Fitting a nanobody to a RelE/ParE family toxin

How does one binder cover a surface that is partly oily and partly charged? Nonpolar side chains favor burial, while charged ones pay for losing water unless they find a partner. Both kinds lie close together at our site on a type II toxin-antitoxin system RelE/ParE family toxin from Segatella. Every structure and binding effect here is computed, and none is measured.

The target: MEIIWSDMALHQLDGILDYVEEHFGASVSRKTLDDIDSKVGRLLLFPESGTPDYSYSSKLLNDKVLIRHLNIGPNVVYYNIDGEIINIMVIAHYRQSTVTVVKMINRFIEHHTK

The starting nanobody: EVQLVESGGGLVQPGRSLTLSCAASGFTFGNSVMGWYRQAPGKQRELVAAIAGDATKYADSVKGRFTISRDNAKNSIYLQMNSLRPEDTALYYCARFSARVSPNSPVWGQGTQVTVSS

Computed backbone of the complex, before any changes:
Amino acid sequence: MEIIWSDMALHQLDGILDYVEEHFGASVSRKTLDDIDSKVGRLLLFPESGTPDYSYSSKLLNDKVLIRHLNIGPNVVYYNIDGEIINIMVIAHYRQSTVTVVKMINRFIEHHTK
Amino acid sequence: EVQLVESGGGLVQPGRSLTLSCAASGFTFGNSVMGWYRQAPGKQRELVAAIAGDATKYADSVKGRFTISRDNAKNSIYLQMNSLRPEDTALYYCARFSARVSPNSPVWGQGTQVTVSS
């Protein structure tokens, strides 16, 4: 298994860490990164441990994509499993709307399909 | 700087036990994903056991014989190896997994040799 972060997810992660550093300091930001890294890293051993989002999956441009999520503090990591690859497509705050999250995931799907 | 220091290897007879230790520093240890790999002569490095929070995973060849554990107070993981066989002879590495963009390769320790021989 290999974990690949989308460019959008990396940008979102940077934004989360910058926000935490600005409001809570560098030590808290570093712990936030370590927690995200640890909990996402568990997918290398237990790729199916995230919660399946059948409702989100039904709203995608490609209905063969099953979205799973992990809750990590106030942040939600959305990923899929494609063979030996785990794609981290989106990391967003838990209050982010379903419509917005689906739109972000569909943007990933468009970018990584023909 | 991440540092992993293995200890507890040695020469033992078949059927005996050993405990490997790995002391870790340079990162937030608590919920980190860690494990033990081994490499026998002429073979690729293979996963032996891993621990992530309360969850554990074992190679089929060691299930029921080996136990991974974690002591957060000592920033250490352990591998209890029981009923050792000649096939368990290998260089054993402690590993810390990272989910970061590049690369997913673990950070490795230097390794500790385990030799099981009559």
């Amino acid at each position: 298994m290999e974990i690949i972060w989308s460019d959008m997810a990396l940008h979102q992660l940077d934004g989360i860490l910058d926000y935490v550093e600005e409001h809570f300091g560098a030590s808290v930001s570093r712990k936030t990164l370590d927690d995200i890294d640890s909990k996402v890293g568990r997918l290398l051993l237990f790729p199916e441990s995230g919660t399946p989002d059948y409702s989100y999956s039904s709203k995608l441009l490609n209905d063969k994509v099953l979205i799973r999520h992990l809750n990590i503090g106030p942040n939600v990591v959305y990923y899929n499993i494609d063979g030996e690859i785990i794609n981290i497509m989106v990391i967003a705050h838990y209050r982010q709307s379903t419509v917005t999250v689906v739109k972000m995931i569909n943007r990933f799907i468009e970018h990584h399909t023909k | 700087e991440v540092q992993l220091v293995e200890s507890g290897g040695g020469l033992v007879q078949p059927g005996r036990s050993l405990t490997l230790s790995c002391a870790a520093s340079g990162f937030t240890f608590g919920n980190s994903v860690m494990g033990w790999y081994r490499q026998a002569p002429g073979k690729q490095r293979e996963l032996v056991a891993a621990i992530a929070g309360d969850a554990t995973k074992y190679a089929d060849s060691v299930k029921g014989r080996f136990t991974i554990s974690r002591d957060n107070a000592k920033n250490s993981i352990y591998l209890q190896m029981n009923s050792l066989r000649p096939e368990d002879t290998a260089l054993y590495y402690c590993a810390r997994f990272s989910a970061r963009v590049s690369p997913n390769s673990p950070v490795w320790g230097q390794g500790t040799q385990v030799t099981v021989s009559s």

Numbering runs sequentially along each chain, with no antibody scheme. Each variant is made from the best design so far, the reference, and compared with it. All mutations are in the binder's three recognition loops, CDR1 to CDR3.

Begin with T28K/N104W. Thr28 in CDR1 hydrogen-bonds to target Asp34, while Asn104 in CDR3 rests against target Glu2 and Ile3, bonding to the latter's backbone. Which way does affinity move? Downward, by prediction. No reliable bound arrangement emerges. Losing either polar contact could matter, but we cannot separate the two mutations.

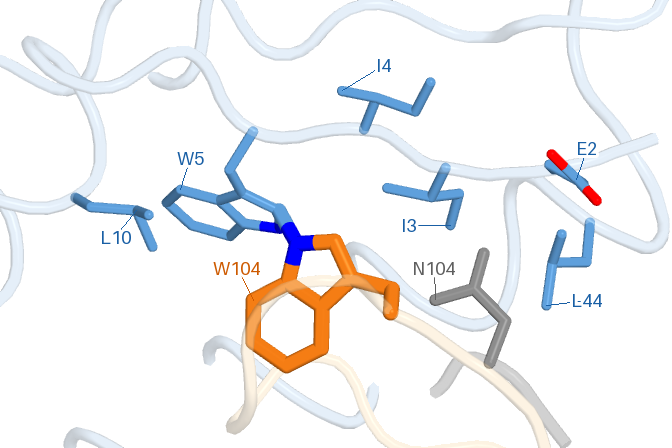
N104W near target Glu2, Ile3 and Trp5, with the old side chain gray, the new one orange and target residues blue. In every panel, a dashed line is a polar contact in that particular model; a bond that most other predictions lack is treated as absent in the text.

Val33 in CDR1 touches target Arg42 and Leu45. Is V33Y bad news for binding? Yes, predicted binding suffers. The nanobody cannot be placed with confidence, perhaps because a tyrosine ring needs more room than valine leaves.

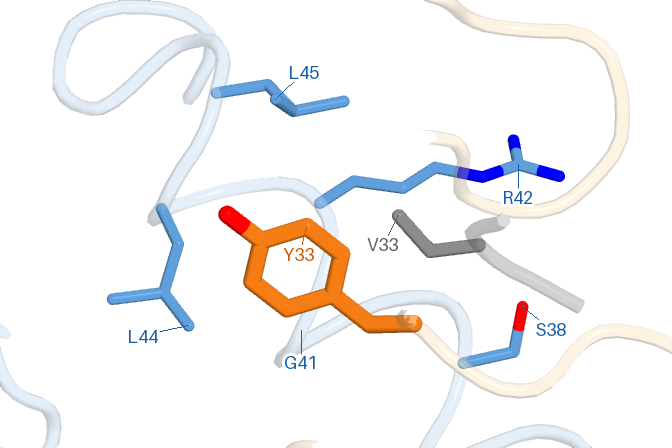
V33Y beside target Gly41, Arg42 and Leu45.

Say we build A55F/N104M, changing both the CDR2 alanine against target Phe46 and the asparagine bonded to target Ile3. Gain, loss or no real change? A computed loss. The complex is too uncertain to read contacts from, and either mutation could be responsible.

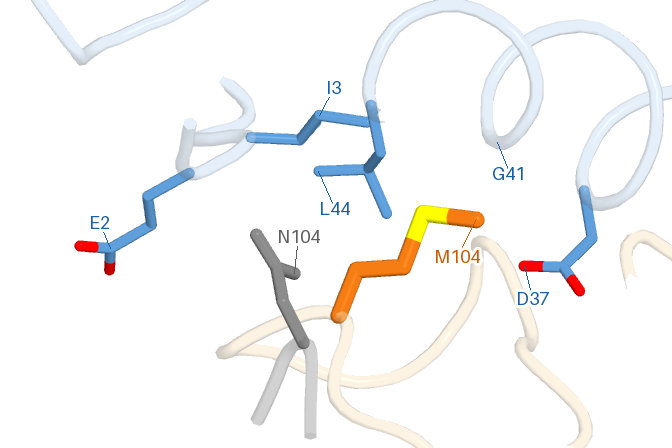
N104M, overlaid on the earlier pose, near target Glu2 and Ile3.

Ala50 in CDR2 touches target Leu45. Where does A50L send affinity? Upward, in the prediction, and this becomes the reference. Leu50 reaches both Leu44 and Leu45 on the target, plausibly burying more nonpolar surface. The nanobody also shifts: its Val33 leaves target Arg42 and Leu45, its Ala52 picks them up, and its Lys57 moves a hydrogen bond from the backbone of target Leu45 to that of Leu44.

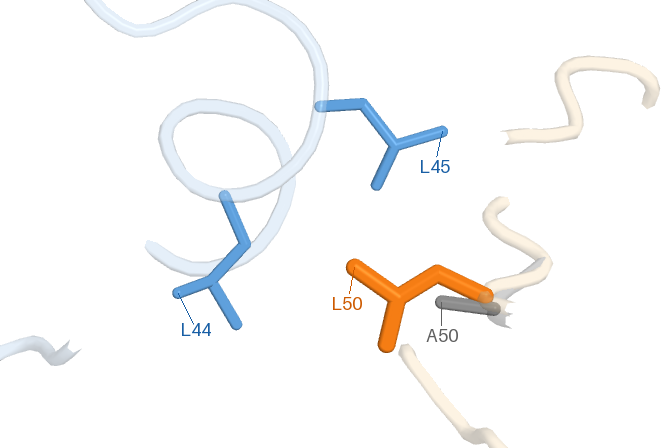
A50L with target Leu44 and Leu45, the old binder overlaid on the new pose.

Ser98 in CDR3 hydrogen-bonds to target Asp37. Does S98E hurt? Yes, binding is expected to weaken. Glu98 finds no lasting partner, and the binder's Pro103 and Asn104 lose contacts too. A likely reason is that glutamate cannot donate the bond that serine's hydroxyl does.

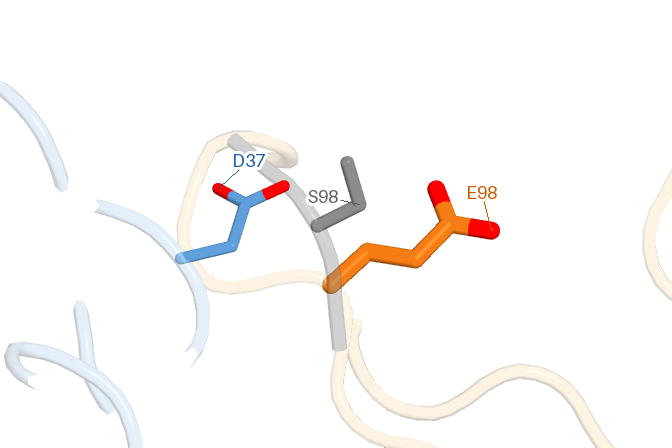
S98E beside target Asp37.

Suppose S98F replaces that same hydroxyl with an uncharged ring. Better, worse or level? Worse, as modelled. Phe98 only grazes target Asp37. The binder's Arg96 gains a salt bridge to that aspartate, apparently too little to offset the bonds lost here and elsewhere.

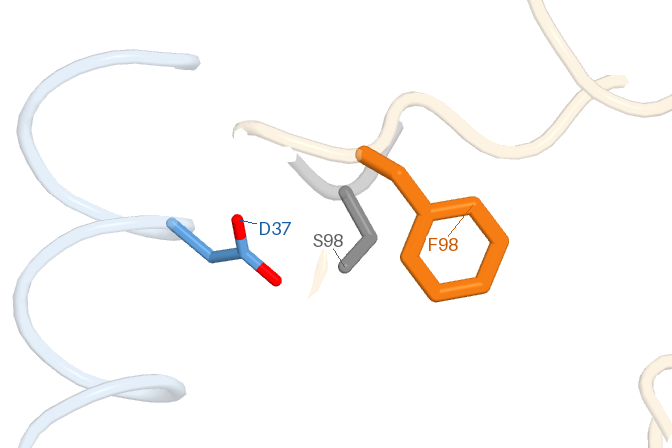
S98F beside target Asp37.

S98K offers target Asp37 a positive charge in place of serine's hydrogen bond. Which direction now? Predicted affinity drops. Lys98 makes no stable contact with the target. Opposite charges must be positioned to meet, and lysine is probably too long for this spot.

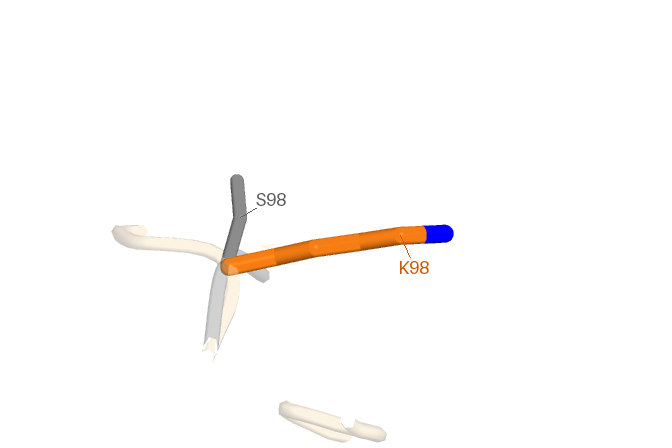
S98K, with the old binder overlaid on the new pose.

In the reference, Thr28 bonds to target Arg30 and Asp34, and Phe97 in CDR3 leans on target Leu44. Is T28S/F97E trouble? Yes, computed binding weakens. The pose shifts, Ser28 scarcely reaches target Asp34, and Glu97 lies against target Leu44. A charge beside leucine may be costly, though neither mutation is tested alone.

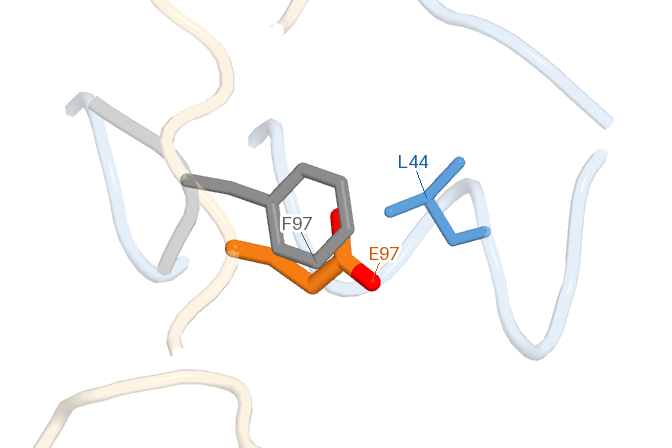
F97E beside target Leu44.

Ala99 in CDR3 touches target Trp5 and bonds through its backbone to target Asp37. Say we introduce A99P: gain, loss or neither? A predicted loss. Pro99 contacts target Trp5, Leu13 and Asp37, but the hydrogen bond is gone. Proline has no backbone NH to donate, which may outweigh the added packing.

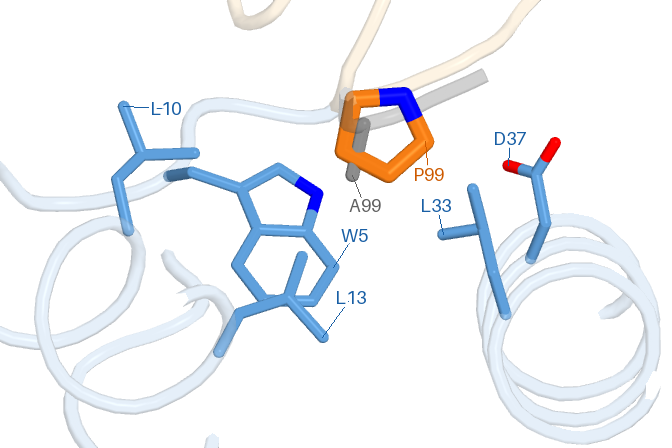
A99P among target Trp5, Leu13 and Asp37.

Leu50 covers target Leu44 and Leu45. Which way does L50F push affinity? Steeply downward, by prediction. No dependable pose is found, suggesting that a flat, rigid ring fits poorly where branched leucine sits.

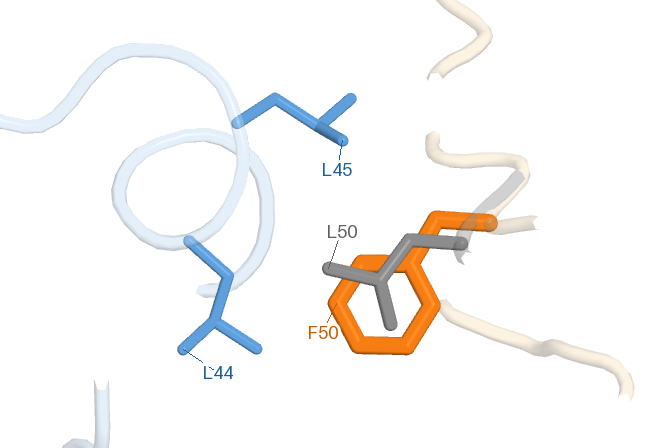
L50F beside target Leu44 and Leu45.

T28I/P103E changes the threonine bonded to target Arg30 and Asp34, and a CDR3 proline resting on target Leu10. Does binding suffer? In the model, yes. Ile28 still touches target Asp34 but forms no hydrogen bonds, and Glu103 has no steady partner. Either loss might explain the result.

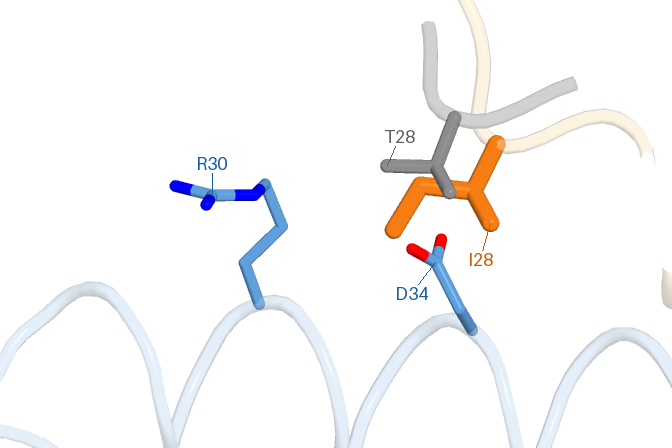
T28I beside target Arg30 and Asp34.

Asn104 now lies against target Ile4 and bonds to the backbone of target Trp5. If we make N104E, do we gain, lose or stay level? We lose heavily in predicted binding, with no trustworthy complex to inspect. Perhaps the amide suits that stretch of backbone in a way a longer, charged side chain cannot.

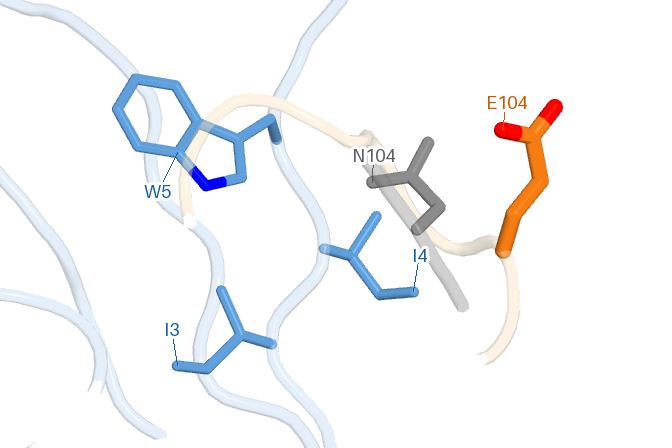
N104E, overlaid on the earlier pose, near target Ile3, Ile4 and Trp5.

L50Y puts tyrosine where leucine meets target Leu44 and Leu45. Up or down? Expected affinity goes down. Tyr50 touches both leucines, and the binder's Arg96 gains a salt bridge to target Asp37, so the contacts alone do not explain the drop.

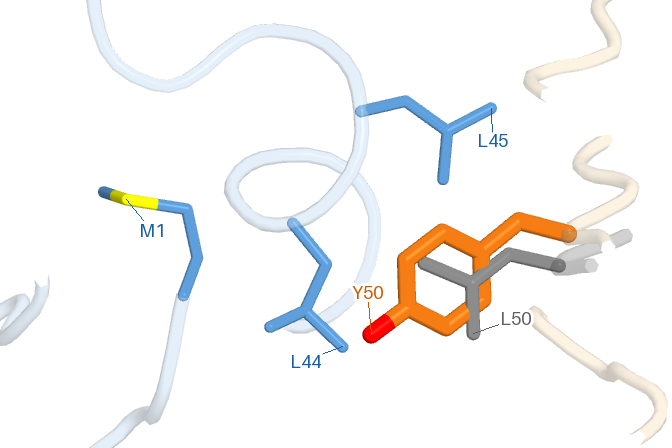
L50Y near target Met1, Leu44 and Leu45.

P103V swaps the proline on target Leu10 for another small nonpolar residue. Any harm in that? Yes, modelled binding falls. Val103 holds no steady contact, and the binder's Ser98 loses its bond to target Asp37, despite gains elsewhere. Proline's stiffness may help shape this loop.

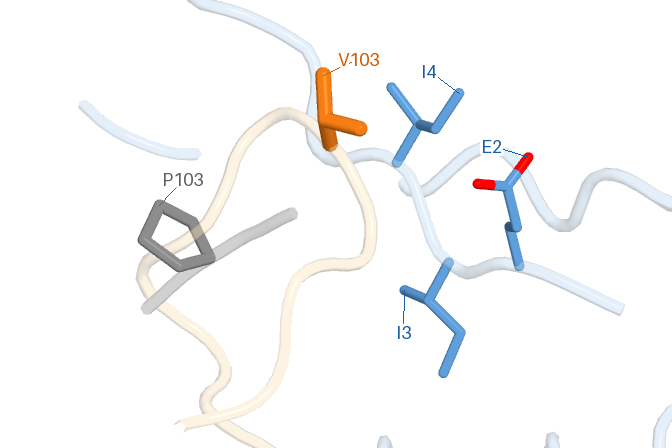
P103V near target Glu2, Ile3 and Ile4, the old binder overlaid on the new pose.

Say we make L50A/S98D, altering the contacts with the target's leucine pair and its Asp37. Gain, loss or little change? A predicted loss. The pose shifts, Ala50 reaches only target Leu45, and Asp98 has no stable partner. Both mutations plausibly contribute, since one undoes an earlier gain and the other removes the hydroxyl.

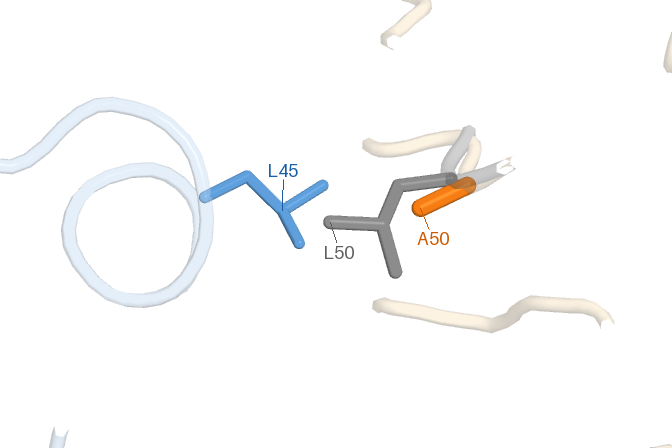
L50A with target Leu44 and Leu45, the old binder overlaid on the new pose.

A55G removes the CDR2 methyl group that touches target Phe46. Which way does affinity go? Upward, as computed, so A55G joins A50L in the reference. Gly55 merely brushes target Leu45 and Phe46. However, the binder's Asp54 and Arg96 gain salt bridges to target Arg42 and Asp37 respectively, while its Ala52 loses a bond to that arginine. Glycine may free the loop to pair its charges better.

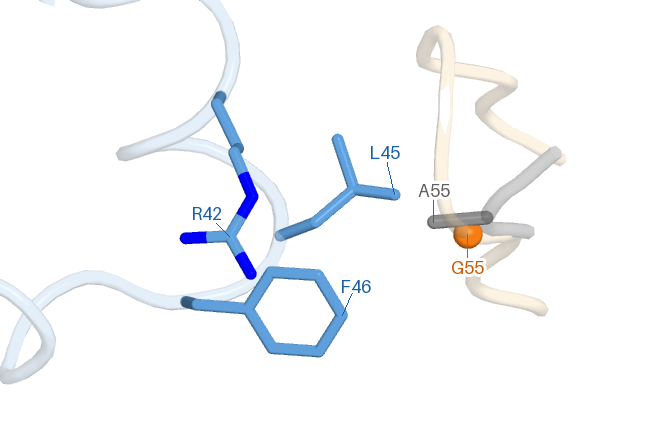
A55G near target Arg42, Leu45 and Phe46.

F97Y adds a hydroxyl to the ring on target Leu44. Is that bad news? No, predicted binding is about the same, and the reference keeps phenylalanine. Tyr97 touches target Ile3, Asp37, Val40, Gly41 and Leu44 and hydrogen-bonds to target Trp5. The cost of stripping water from the hydroxyl may cancel the benefit.

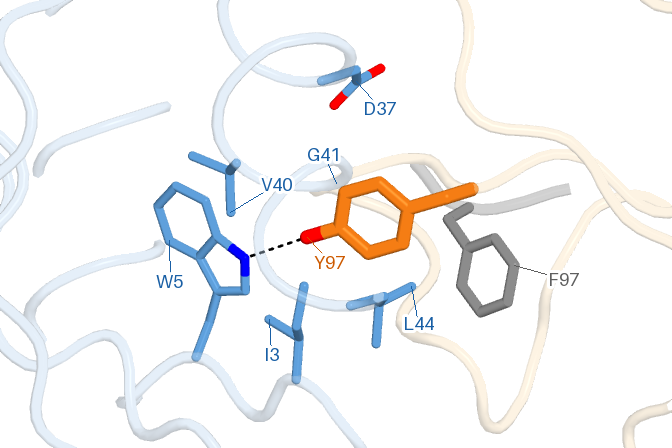
F97Y among target Ile3, Trp5, Asp37, Val40, Gly41 and Leu44.

Ser105 and Pro106 in CDR3 make no consistent contact with the target. Suppose we build S105N/P106F: gain, loss or no real change? A predicted gain, and both mutations are kept. Asn105 skims target Ile3 and Trp5, Phe106 settles on target Leu44, and the binder's Phe97 spreads onto target Ile3, Asp37 and Val40. Its Pro103 and Asn104 give up their contacts. The loop seems to repack around its aromatic rings, though neither mutation can claim the credit alone.

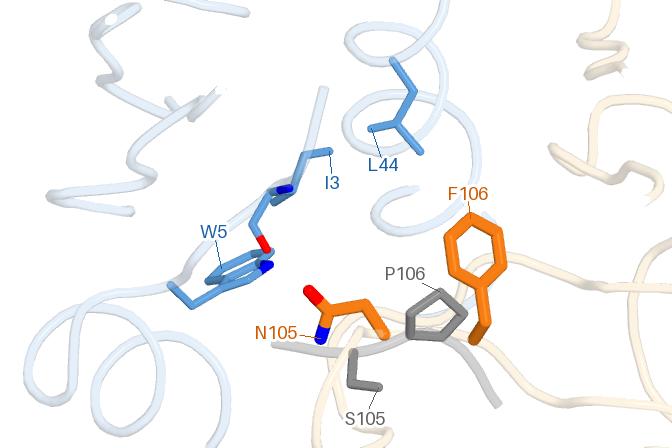
S105N/P106F near target Ile3, Trp5 and Leu44.

The best design overall therefore carries A50L/A55G/S105N/P106F. Its predicted binding is far better than the start's, and its interface is modelled with confidence.

Its sequence: EVQLVESGGGLVQPGRSLTLSCAASGFTFGNSVMGWYRQAPGKQRELVALIAGDGTKYADSVKGRFTISRDNAKNSIYLQMNSLRPEDTALYYCARFSARVSPNNFVWGQGTQVTVSS

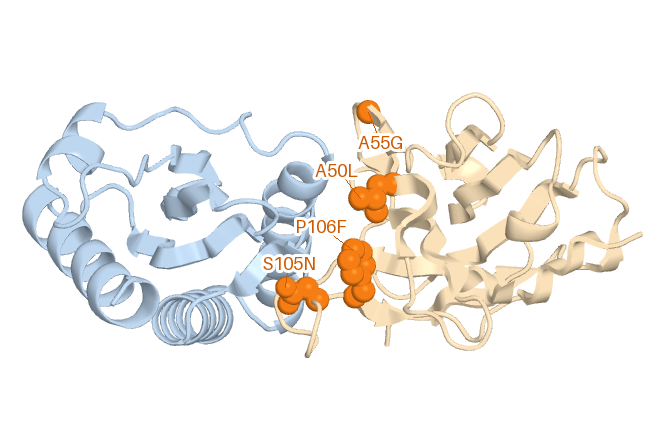
The whole final complex, target pale blue and binder pale orange, with side chains that differ from the start as orange spheres.

So what does this target want? The predictions favor nonpolar cover for its Leu44 and Leu45 and the nearby Ile3 and Val40. The binder supplies this with leucine at 50, phenylalanine or tyrosine at 97, and Phe106, tested only alongside Asn105.

For the target's charges, the predictions favor well-placed polar partners. Target Asp37 takes bonds from the binder's small Ser98 hydroxyl, its Ala99 backbone and its Arg96. Target Asp34 pairs with binder Thr28 and Arg96, target Asp14 with binder Arg100, and target Arg42 with binder Asp54, a bridge that appears with glycine at 55.

On the binder, the predictions disfavor aromatic rings at 50, tyrosine at 33, charged or bulky residues at 98, and proline at 99. Every variant replacing Thr28, Pro103 or Asn104 also fares worse, although Thr28 is never changed alone and the other two lose their contacts in the best design. Judge each side chain in the pose it occupies, because more contacts need not mean better predicted binding.